Substitutions in a minibinder against a restriction endonuclease

The target is a restriction endonuclease, or possibly one domain of it; enzymes of this class cut DNA.

Target sequence: MAKKPNTVGGGARTNHNGLAFEGRTDLLEALNQHPDFTVMGNQVFRDGAIVAHYYEKHNLYKGFLEPSGVNYKSILSKKILPDGALLVGDTMYIIEKKYQAGSGSVDEKLQTCDFKKKQYVKLFTPLNIKVEYYYVLNDWFDKTEYNDVFEYIESVGCKYFIEELPFNEIGL

The starting binder has 69 residues in three helices: QISEEEFLEEVERYAEQFGKASSMSDQIEVLRAAIERIEQRGGENKELYERQLRKLKRLLREFEAILAQ

A model of the two together, with the target as the first chain:
Amino acid sequence: MAKKPNTVGGGARTNHNGLAFEGRTDLLEALNQHPDFTVMGNQVFRDGAIVAHYYEKHNLYKGFLEPSGVNYKSILSKKILPDGALLVGDTMYIIEKKYQAGSGSVDEKLQTCDFKKKQYVKLFTPLNIKVEYYYVLNDWFDKTEYNDVFEYIESVGCKYFIEELPFNEIGL
Amino acid sequence: QISEEEFLEEVERYAEQFGKASSMSDQIEVLRAAIERIEQRGGENKELYERQLRKLKRLLREFEAILAQ
């Protein structure tokens, strides 16, 4: 059993340029720790200008899709919930953190990225918002046995990052 | 003296008010109120609160500079 999404840890790491997996810091907290950004609510500011909006789970719907006039029930057969989502410009970056510390079947879940990305594309296409789908993985996955899975992830237009997601990969 | 959980809930309410504000003037007033409330808290977690307080004060100054133009 079981991958564990790692939201427990010894506090947020200071990272000047990215989201680090260690410490189970969410994306919004990681952005607020960077000296150039200030977070208030779900809004991210740089130099007094808003540069991003953050959503997660059900709040992607209540905070963004529903107010934007998108009814997921008319588009998807089942609601899909992201670990995190960051709107930067015209792109919604879906961020999924995957943690494994022992034997398990998390690699089968990694292969679902194309399906999941396409679900988000259905939701955001009416708004002319592009979708990027990124995995952020702990160091368990830094093994050659995952090479074929990683090739697949990239072949379907998704991305993966081991231990750290640089903020410049999410348009910041 | 309220618990840490209750204090964080108070701070979250300022974040909600900020998100609902319809003007930068209203956002400035919410920022001022949040800053004042955090300053009143104090305590042994000074580094955590001090960092966030510096960020909010910087945002407030930036907003005030924009309005002054």
């Amino acid at each position: 059993m079981a991958k564990k999404p790692n939201t427990v840890g010894g506090g947020a790491r200071t990272n000047h340029n990215g989201l680090a997996f260690e410490g189970r810091t969410d994306l919004l907290e990681a952005l607020n720790q960077h000296p150039d950004f200030t977070v208030m609510g779900n809004q991210v500011f740089r130099d007094g200008a808003i540069v991003a909006h953050y959503y997660e789970k059900h709040n992607l719907y209540k905070g963004f899709l529903e107010p934007s006039g998108v009814n997921y029930k008319s588009i998807l057969s089942k609601k899909i919930l992201p670990d995190g989502a960051l709107l930067v410009g015209d792109t919604m970056y879906i961020i999924e953190k995957k943690y494994q510390a022992g034997s398990g079947s998390v690699d089968e879940k990694l292969q679902t990225c194309d399906f999941k990305k396409k679900q988000y594309v259905k939701l955001f296409t009416p708004l002319n918002i592009k979708v990027e789908y990124y995995y952020v993985l702990n160091d368990w996955f830094d093994k050659t046995e995952y090479n074929d899975v990683f090739e697949y992830i990239e072949s379907v237009g998704c991305k993966y990052f081991i231990e750290e997601l640089p903020f410049n990969e999410i348009g910041l | 003296q309220i618990s840490e959980e209750e204090f964080l809930e108070e701070v979250e309410r300022y974040a909600e008010q900020f998100g609902k504000a319809s003007s930068m003037s209203d956002q400035i007033e919410v920022l001022r109120a949040a800053i004042e409330r955090i300053e009143q808290r104090g305590g042994e977690n000074k580094e955590l609160y001090e960092r966030q307080l510096r960020k909010l004060k910087r945002l407030l100054r930036e907003f005030e500079a924009i309005l002054a133009q």

The target site runs from Leu31 to Gly48. A helix ends at Gln33, a loop leads to a strand carrying Thr38 and Met40, and a turn leads to a second strand carrying Gln43 and Phe45, followed by a loop with Asp47 and Gly48. The binder meets this surface mainly through its third helix.

All structures here are models, and whether a change helps or harms binding is a computed prediction that no measurement has checked. Every substitution is in the binder, and each candidate is built from and compared with the incumbent, the best design so far.

1. The candidate changes phenylalanine 18 to threonine, glutamine 52 to lysine, lysine 55 to phenylalanine and glutamate 62 to histidine. The predicted effect is strongly negative. In the incumbent, Phe18 rests against target Met40 and Phe45, Gln52 hydrogen-bonds to target Asn32, and Lys55 and Glu62 bond to the target's backbone. The candidate cannot be placed reliably on the target, and no single substitution can be blamed.

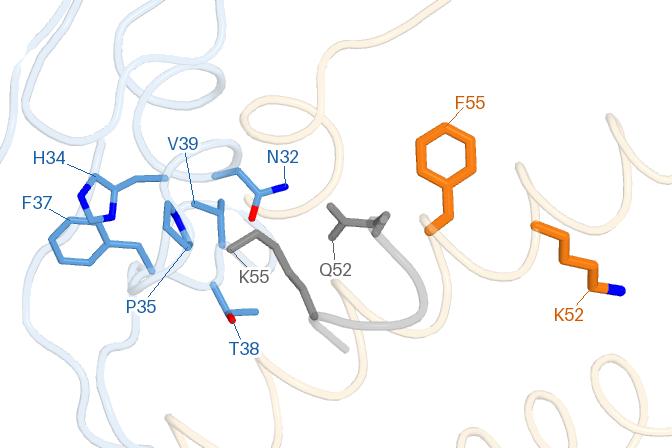
Glutamine 52 to lysine and lysine 55 to phenylalanine, laid onto the earlier pose near target Asn32, His34 and Phe37, with old side chains gray, new ones orange and target residues blue. Only one of the repeated predictions is pictured each time, with dashes for its possible hydrogen bonds; only those that persist from model to model count as bonds in the text.

2. With glutamate 62 to alanine, predicted affinity decreases. Glu62 lies against target Asp47 and Gly48 and hydrogen-bonds to the Gly48 backbone, whereas alanine only grazes them. Elsewhere, binder Tyr14 and Ala15 gain contact with target Met40, while binder Leu31 loses it. Removing a negative charge beside Asp47 might seem helpful, but the lost packing and hydrogen bond apparently matter more.

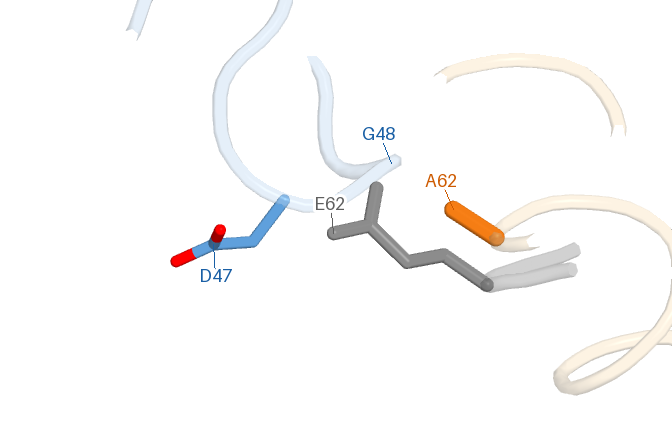
Glutamate 62 to alanine, with target Asp47 and Gly48.

3. Alanine 15 to methionine is predicted to be highly deleterious. Ala15, in the first helix, just brushes target Met40 and Gly41, and with methionine no dependable complex emerges. A light contact need not mean spare room: the longer side chain probably runs into the target's turn.

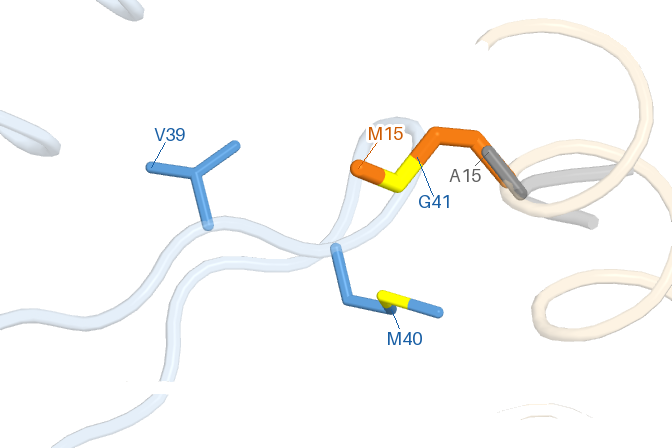
Alanine 15 to methionine, with target Val39, Met40 and Gly41.

4. For alanine 15 to glycine, predicted affinity is higher. Gly15 touches target Met40 and Gly41 as lightly as alanine does, so the contacts do not explain the gain. Glycine usually costs helix stability, but here it may let the helix sit more easily against the turn. This candidate becomes the incumbent.

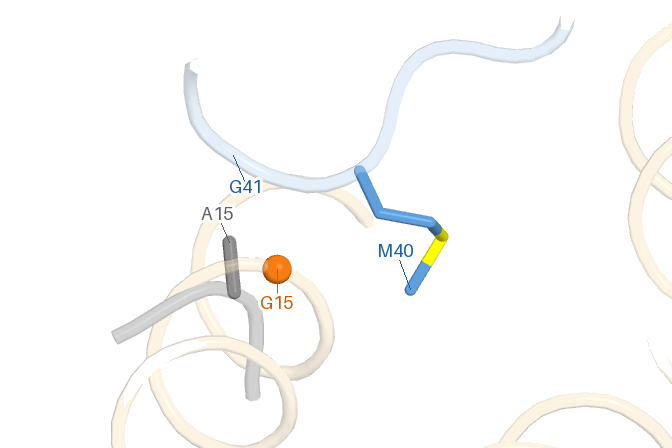
Alanine 15 to glycine, with target Met40 and Gly41.

5. Tyrosine 14 to tryptophan, leucine 31 to aspartate, arginine 51 to tryptophan and glutamate 62 to aspartate come together. Predicted affinity decreases sharply. The binder settles differently, and its Gln52 loses the hydrogen bond to target Asn32. Trp51 adds Asn32 to the Gln33 contact that arginine makes, while Trp14 and Asp62 keep their predecessors' contacts. Asp31 gives up leucine's hold on target Met40. A charge in this nonpolar spot is a plausible cause, though it is not tested alone.

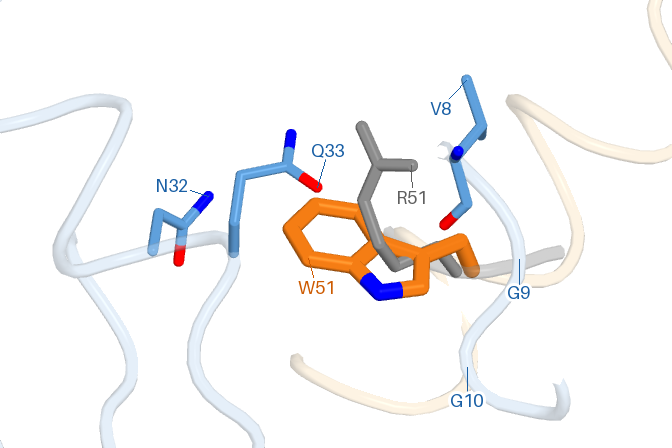
Arginine 51 to tryptophan, with the old binder laid onto the new pose near target Asn32 and Gln33.

6. This candidate combines glycine 15 to tryptophan, phenylalanine 18 to tyrosine, arginine 51 to serine and glutamate 62 to histidine. Its predicted affinity is much lower. No trustworthy binding geometry is found, so the new residues have no contacts to inspect. Tryptophan is suspect where methionine already seems too large, but the other substitutions also alter residues that touch the target.

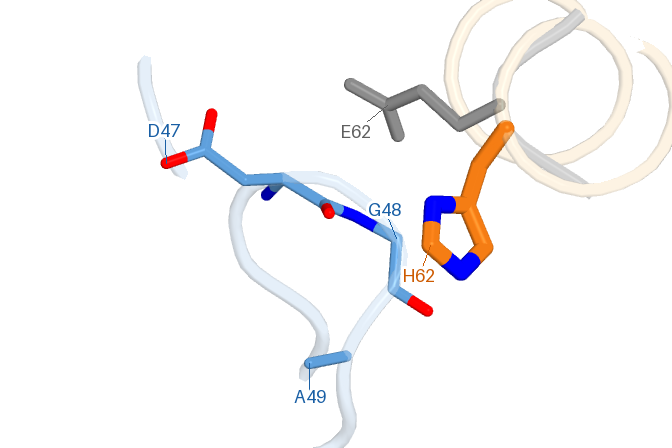
Glutamate 62 to histidine, laid onto the earlier pose near target Asp47, Gly48 and Ala49.

7. Phenylalanine 18 to tyrosine, now alone, has a strongly negative predicted effect. The incumbent's Phe18 nestles among target Met40, Gln43 and Phe45, and adding just a hydroxyl leaves the binder's placement uncertain. The ring tip likely occupies a snug, largely nonpolar space with no room or partner for that group. This substitution could by itself account for the previous result.

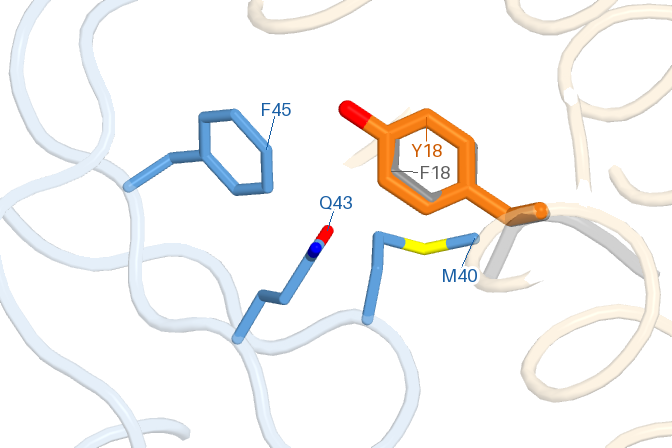
Phenylalanine 18 to tyrosine, laid onto the earlier pose near target Met40, Gln43 and Phe45.

8. When the substitution is lysine 55 to leucine, predicted affinity is far lower. Lys55 hydrogen-bonds to the backbone of target Asn32, His34 and Phe37, and the leucine candidate finds no convincing position. Carbonyls at the end of a helix welcome a positively charged donor. Neither leucine nor the phenylalanine of candidate 1 can supply one, which is the likely problem.

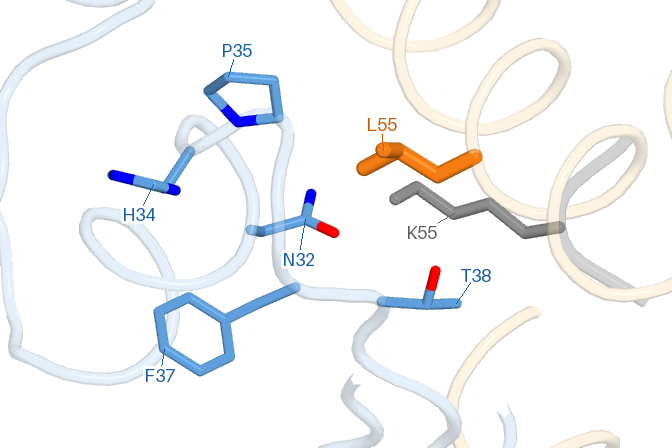
Lysine 55 to leucine, with target Asn32, His34, Pro35, Phe37 and Thr38.

9. Methionine 24 to leucine is predicted to be beneficial. Neither residue, in the second helix, makes lasting contact with the target. The binder even loses the bond from Gln52 to target Asn32 and the packing of Ile66 against target Gly48. The interface offers no explanation, though an effect on the binder's own fold is possible. Leu24 joins Gly15 in the new incumbent.

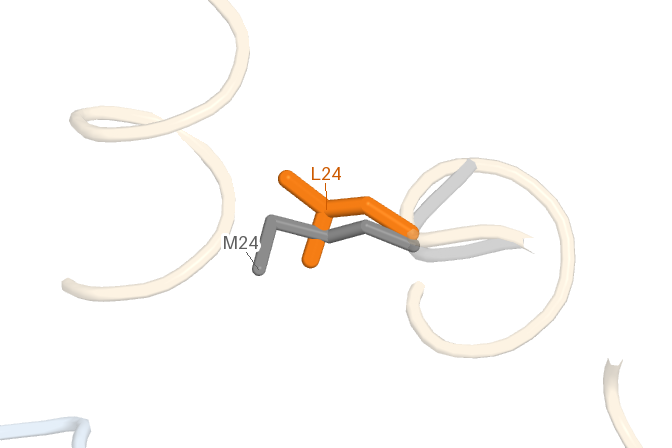
Methionine 24 to leucine, with the old binder laid onto the new pose and no target residue near enough to draw.

10. The next candidate changes glycine 19 to glutamine, and predicted affinity decreases. Gly19 only skims target Gln43, while Gln19 lies against target Gly41 and Asn42 and hydrogen-bonds to both the backbone and side chain of Asn42. These added contacts do not account for the decline, a reminder that a richer interface is not automatically a better one.

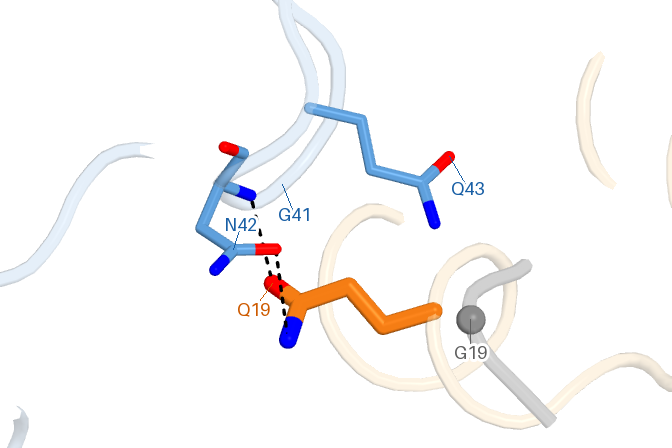
Glycine 19 to glutamine, with target Gly41, Asn42 and Gln43.

11. Phenylalanine 18 to valine, arginine 51 to phenylalanine, glutamine 52 to histidine and glutamate 62 to alanine are jointly predicted to be very deleterious. The binder shifts, with Phe51 reaching target Gly11, Gln33 and Pro35, and Gly15 bonding to target Gly41. However, Val18 keeps only target Met40, Ala62 lacks the bond to target Gly48, and binder Arg58 and Leu59 let go of target Thr38. These losses may outweigh the gains, but the substitutions cannot be separated.

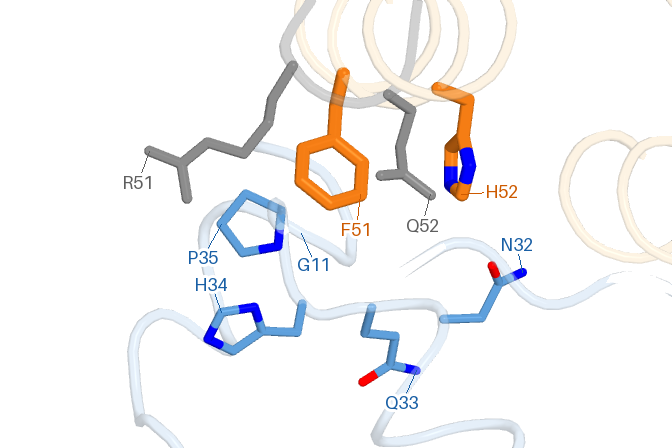
Arginine 51 to phenylalanine and glutamine 52 to histidine, with the old binder laid onto the new pose near target Gly11, Asn32, Gln33 and Pro35.

12. Here the substitutions are glutamate 4 to threonine, leucine 8 to valine, leucine 31 to phenylalanine and isoleucine 66 to valine. The predicted effect is negative and large. The model gives no reliable complex. Of the original residues, only Leu31 sits firmly against the target, at Met40. Phenylalanine might crowd that spot, or the beta-branched threonine and valine might weaken the first helix.

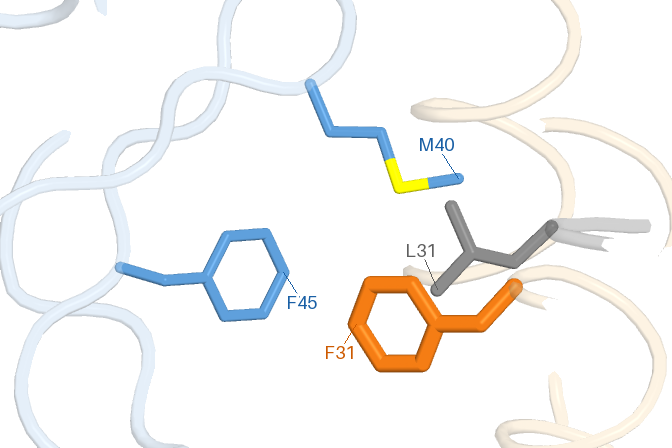
Leucine 31 to phenylalanine, with target Met40 and Phe45.

13. With glycine 15 to alanine, tyrosine 49 to arginine, glutamine 52 to methionine and phenylalanine 63 to arginine, predicted affinity decreases greatly. How this candidate would dock is unresolved. Ala15 is tolerated in the starting design, and Tyr49 and Gln52 have little or no target contact. Suspicion therefore falls, without proof, on replacing Phe63, the aromatic partner of target Phe45, with a charged residue.

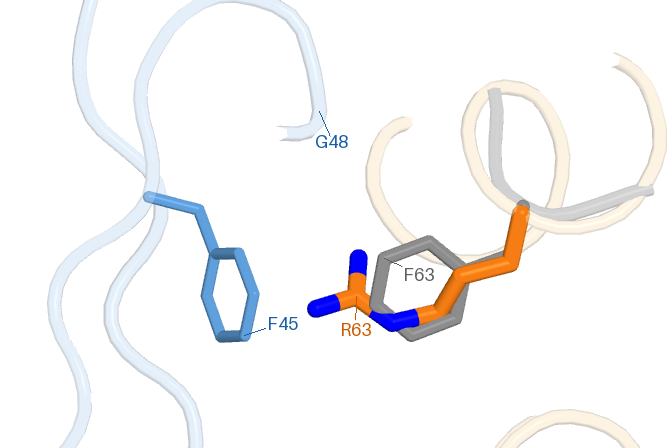
Phenylalanine 63 to arginine, laid onto the earlier pose near target Phe45 and Gly48.

14. Glutamate 62 to glutamine is predicted to be neutral. Gln62 keeps the packing against target Asp47 and Gly48 and the bond to the Gly48 backbone, although binder Leu59 loses contact with target Thr38. Taken with the alanine result, this suggests that reach and hydrogen bonding matter more here than charge. The incumbent keeps Glu62.

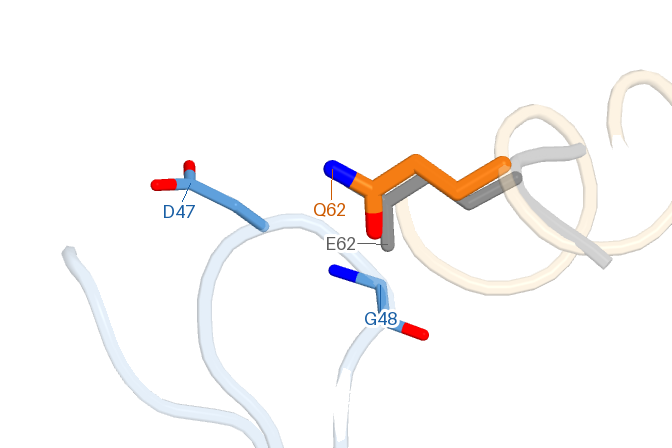
Glutamate 62 to glutamine, with target Asp47 and Gly48.

15. The candidate carries glutamate 9 to alanine, glutamate 12 to arginine, glycine 19 to glutamine and isoleucine 66 to glutamine. Predicted affinity increases. Gln19 again hydrogen-bonds to target Asn42, Gln66 bonds to the backbone of target Gly48, and positions 9 and 12 stay off the interface. Binder Gly15 gains a backbone-to-backbone bond with target Gly41. Binder Leu59 trades target Thr38 for Met40, while binder Leu31 leaves Met40 and Phe18 leaves target Gln43. Since Gln19 alone is predicted to be deleterious, the gain depends on its companions, though which is unclear. All four substitutions enter the incumbent.

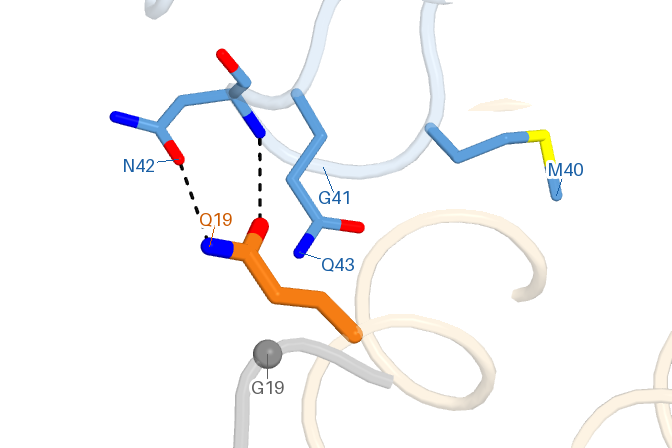
Glycine 19 to glutamine, with target Met40, Gly41, Asn42 and Gln43.

16. For arginine 58 to isoleucine, the predicted effect is negative. Arg58 hydrogen-bonds to the backbone of target Pro35, while the shorter, nonpolar isoleucine makes no persistent contact. Binder Glu62 also loses its bond to target Gly48. A long hydrogen-bond donor seems to help hold the third helix in place.

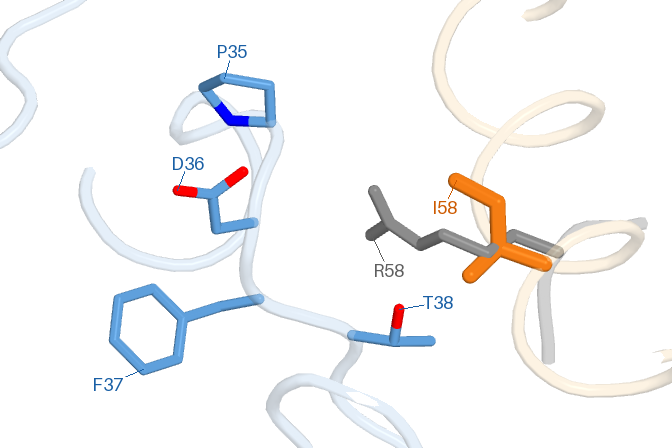
Arginine 58 to isoleucine, with target Pro35, Asp36, Phe37 and Thr38.

17. Alanine 33 to glutamate leaves predicted affinity essentially unchanged. Neither side chain, in the binder's second helix, engages the target, which probably explains why the added charge matters so little. The incumbent keeps Ala33.

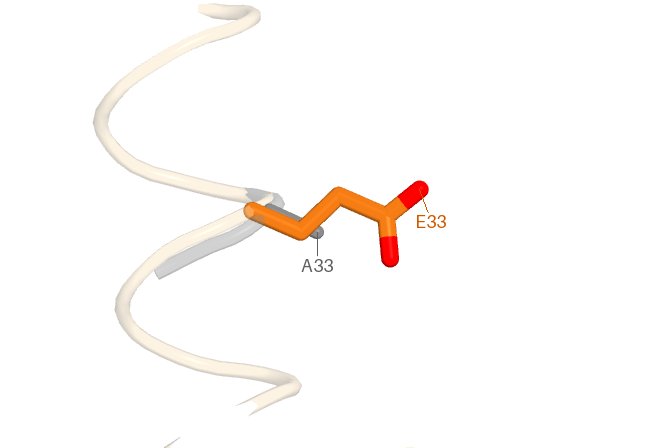
Alanine 33 to glutamate, with no target residue near enough to draw.

The best design overall is candidate 15, which carries Ala9, Arg12, Gly15, Gln19, Leu24 and Gln66. Its predicted affinity is much higher than that of the starting design, and its interface is modelled with confidence.

Final sequence: QISEEEFLAEVRRYGEQFQKASSLSDQIEVLRAAIERIEQRGGENKELYERQLRKLKRLLREFEAQLAQ

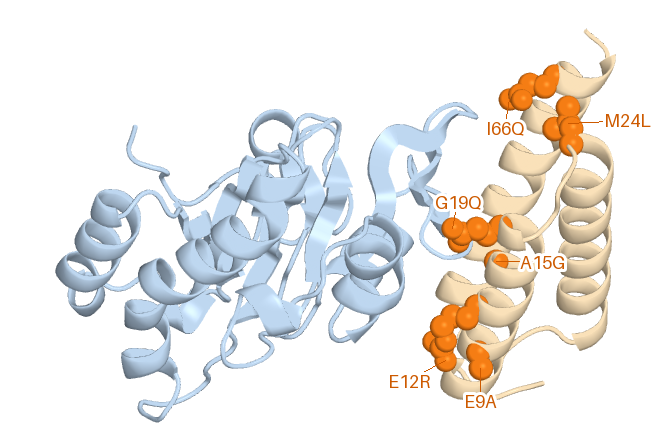
The whole final complex, with the target pale blue, the binder pale orange and side chains that differ from the start shown as orange spheres.

For this target, the predictions favor a nonpolar center bordered by hydrogen bonds to exposed backbone. Target Met40 and Phe45 are covered by binder Phe18, Leu56, Leu59 and Phe63. Position 18 favors phenylalanine, with even tyrosine poorly tolerated, while the case for the others rests on contacts or combined substitutions. Beside target Gly41, position 15 favors glycine over alanine, and both over methionine.

Around that center, the predictions favor lysine at binder position 55 for the backbone at the end of the target's helix, and arginine at 58 for target Pro35. Arg51 adds a bond to the target Asn32 backbone. Position 62 suits glutamate or glutamine, either of which reaches target Gly48. Gln19 and Gln66 are supported only as a set with Ala9 and Arg12, and Leu24 is favored without touching the target.

The changes to avoid, by these predictions, are bulk at 15, a hydroxyl on the ring at 18, nonpolar residues at 55 or 58, and trimming 62 to alanine. Charged residues at 31 or 63 also warrant caution, although they appear only alongside other substitutions.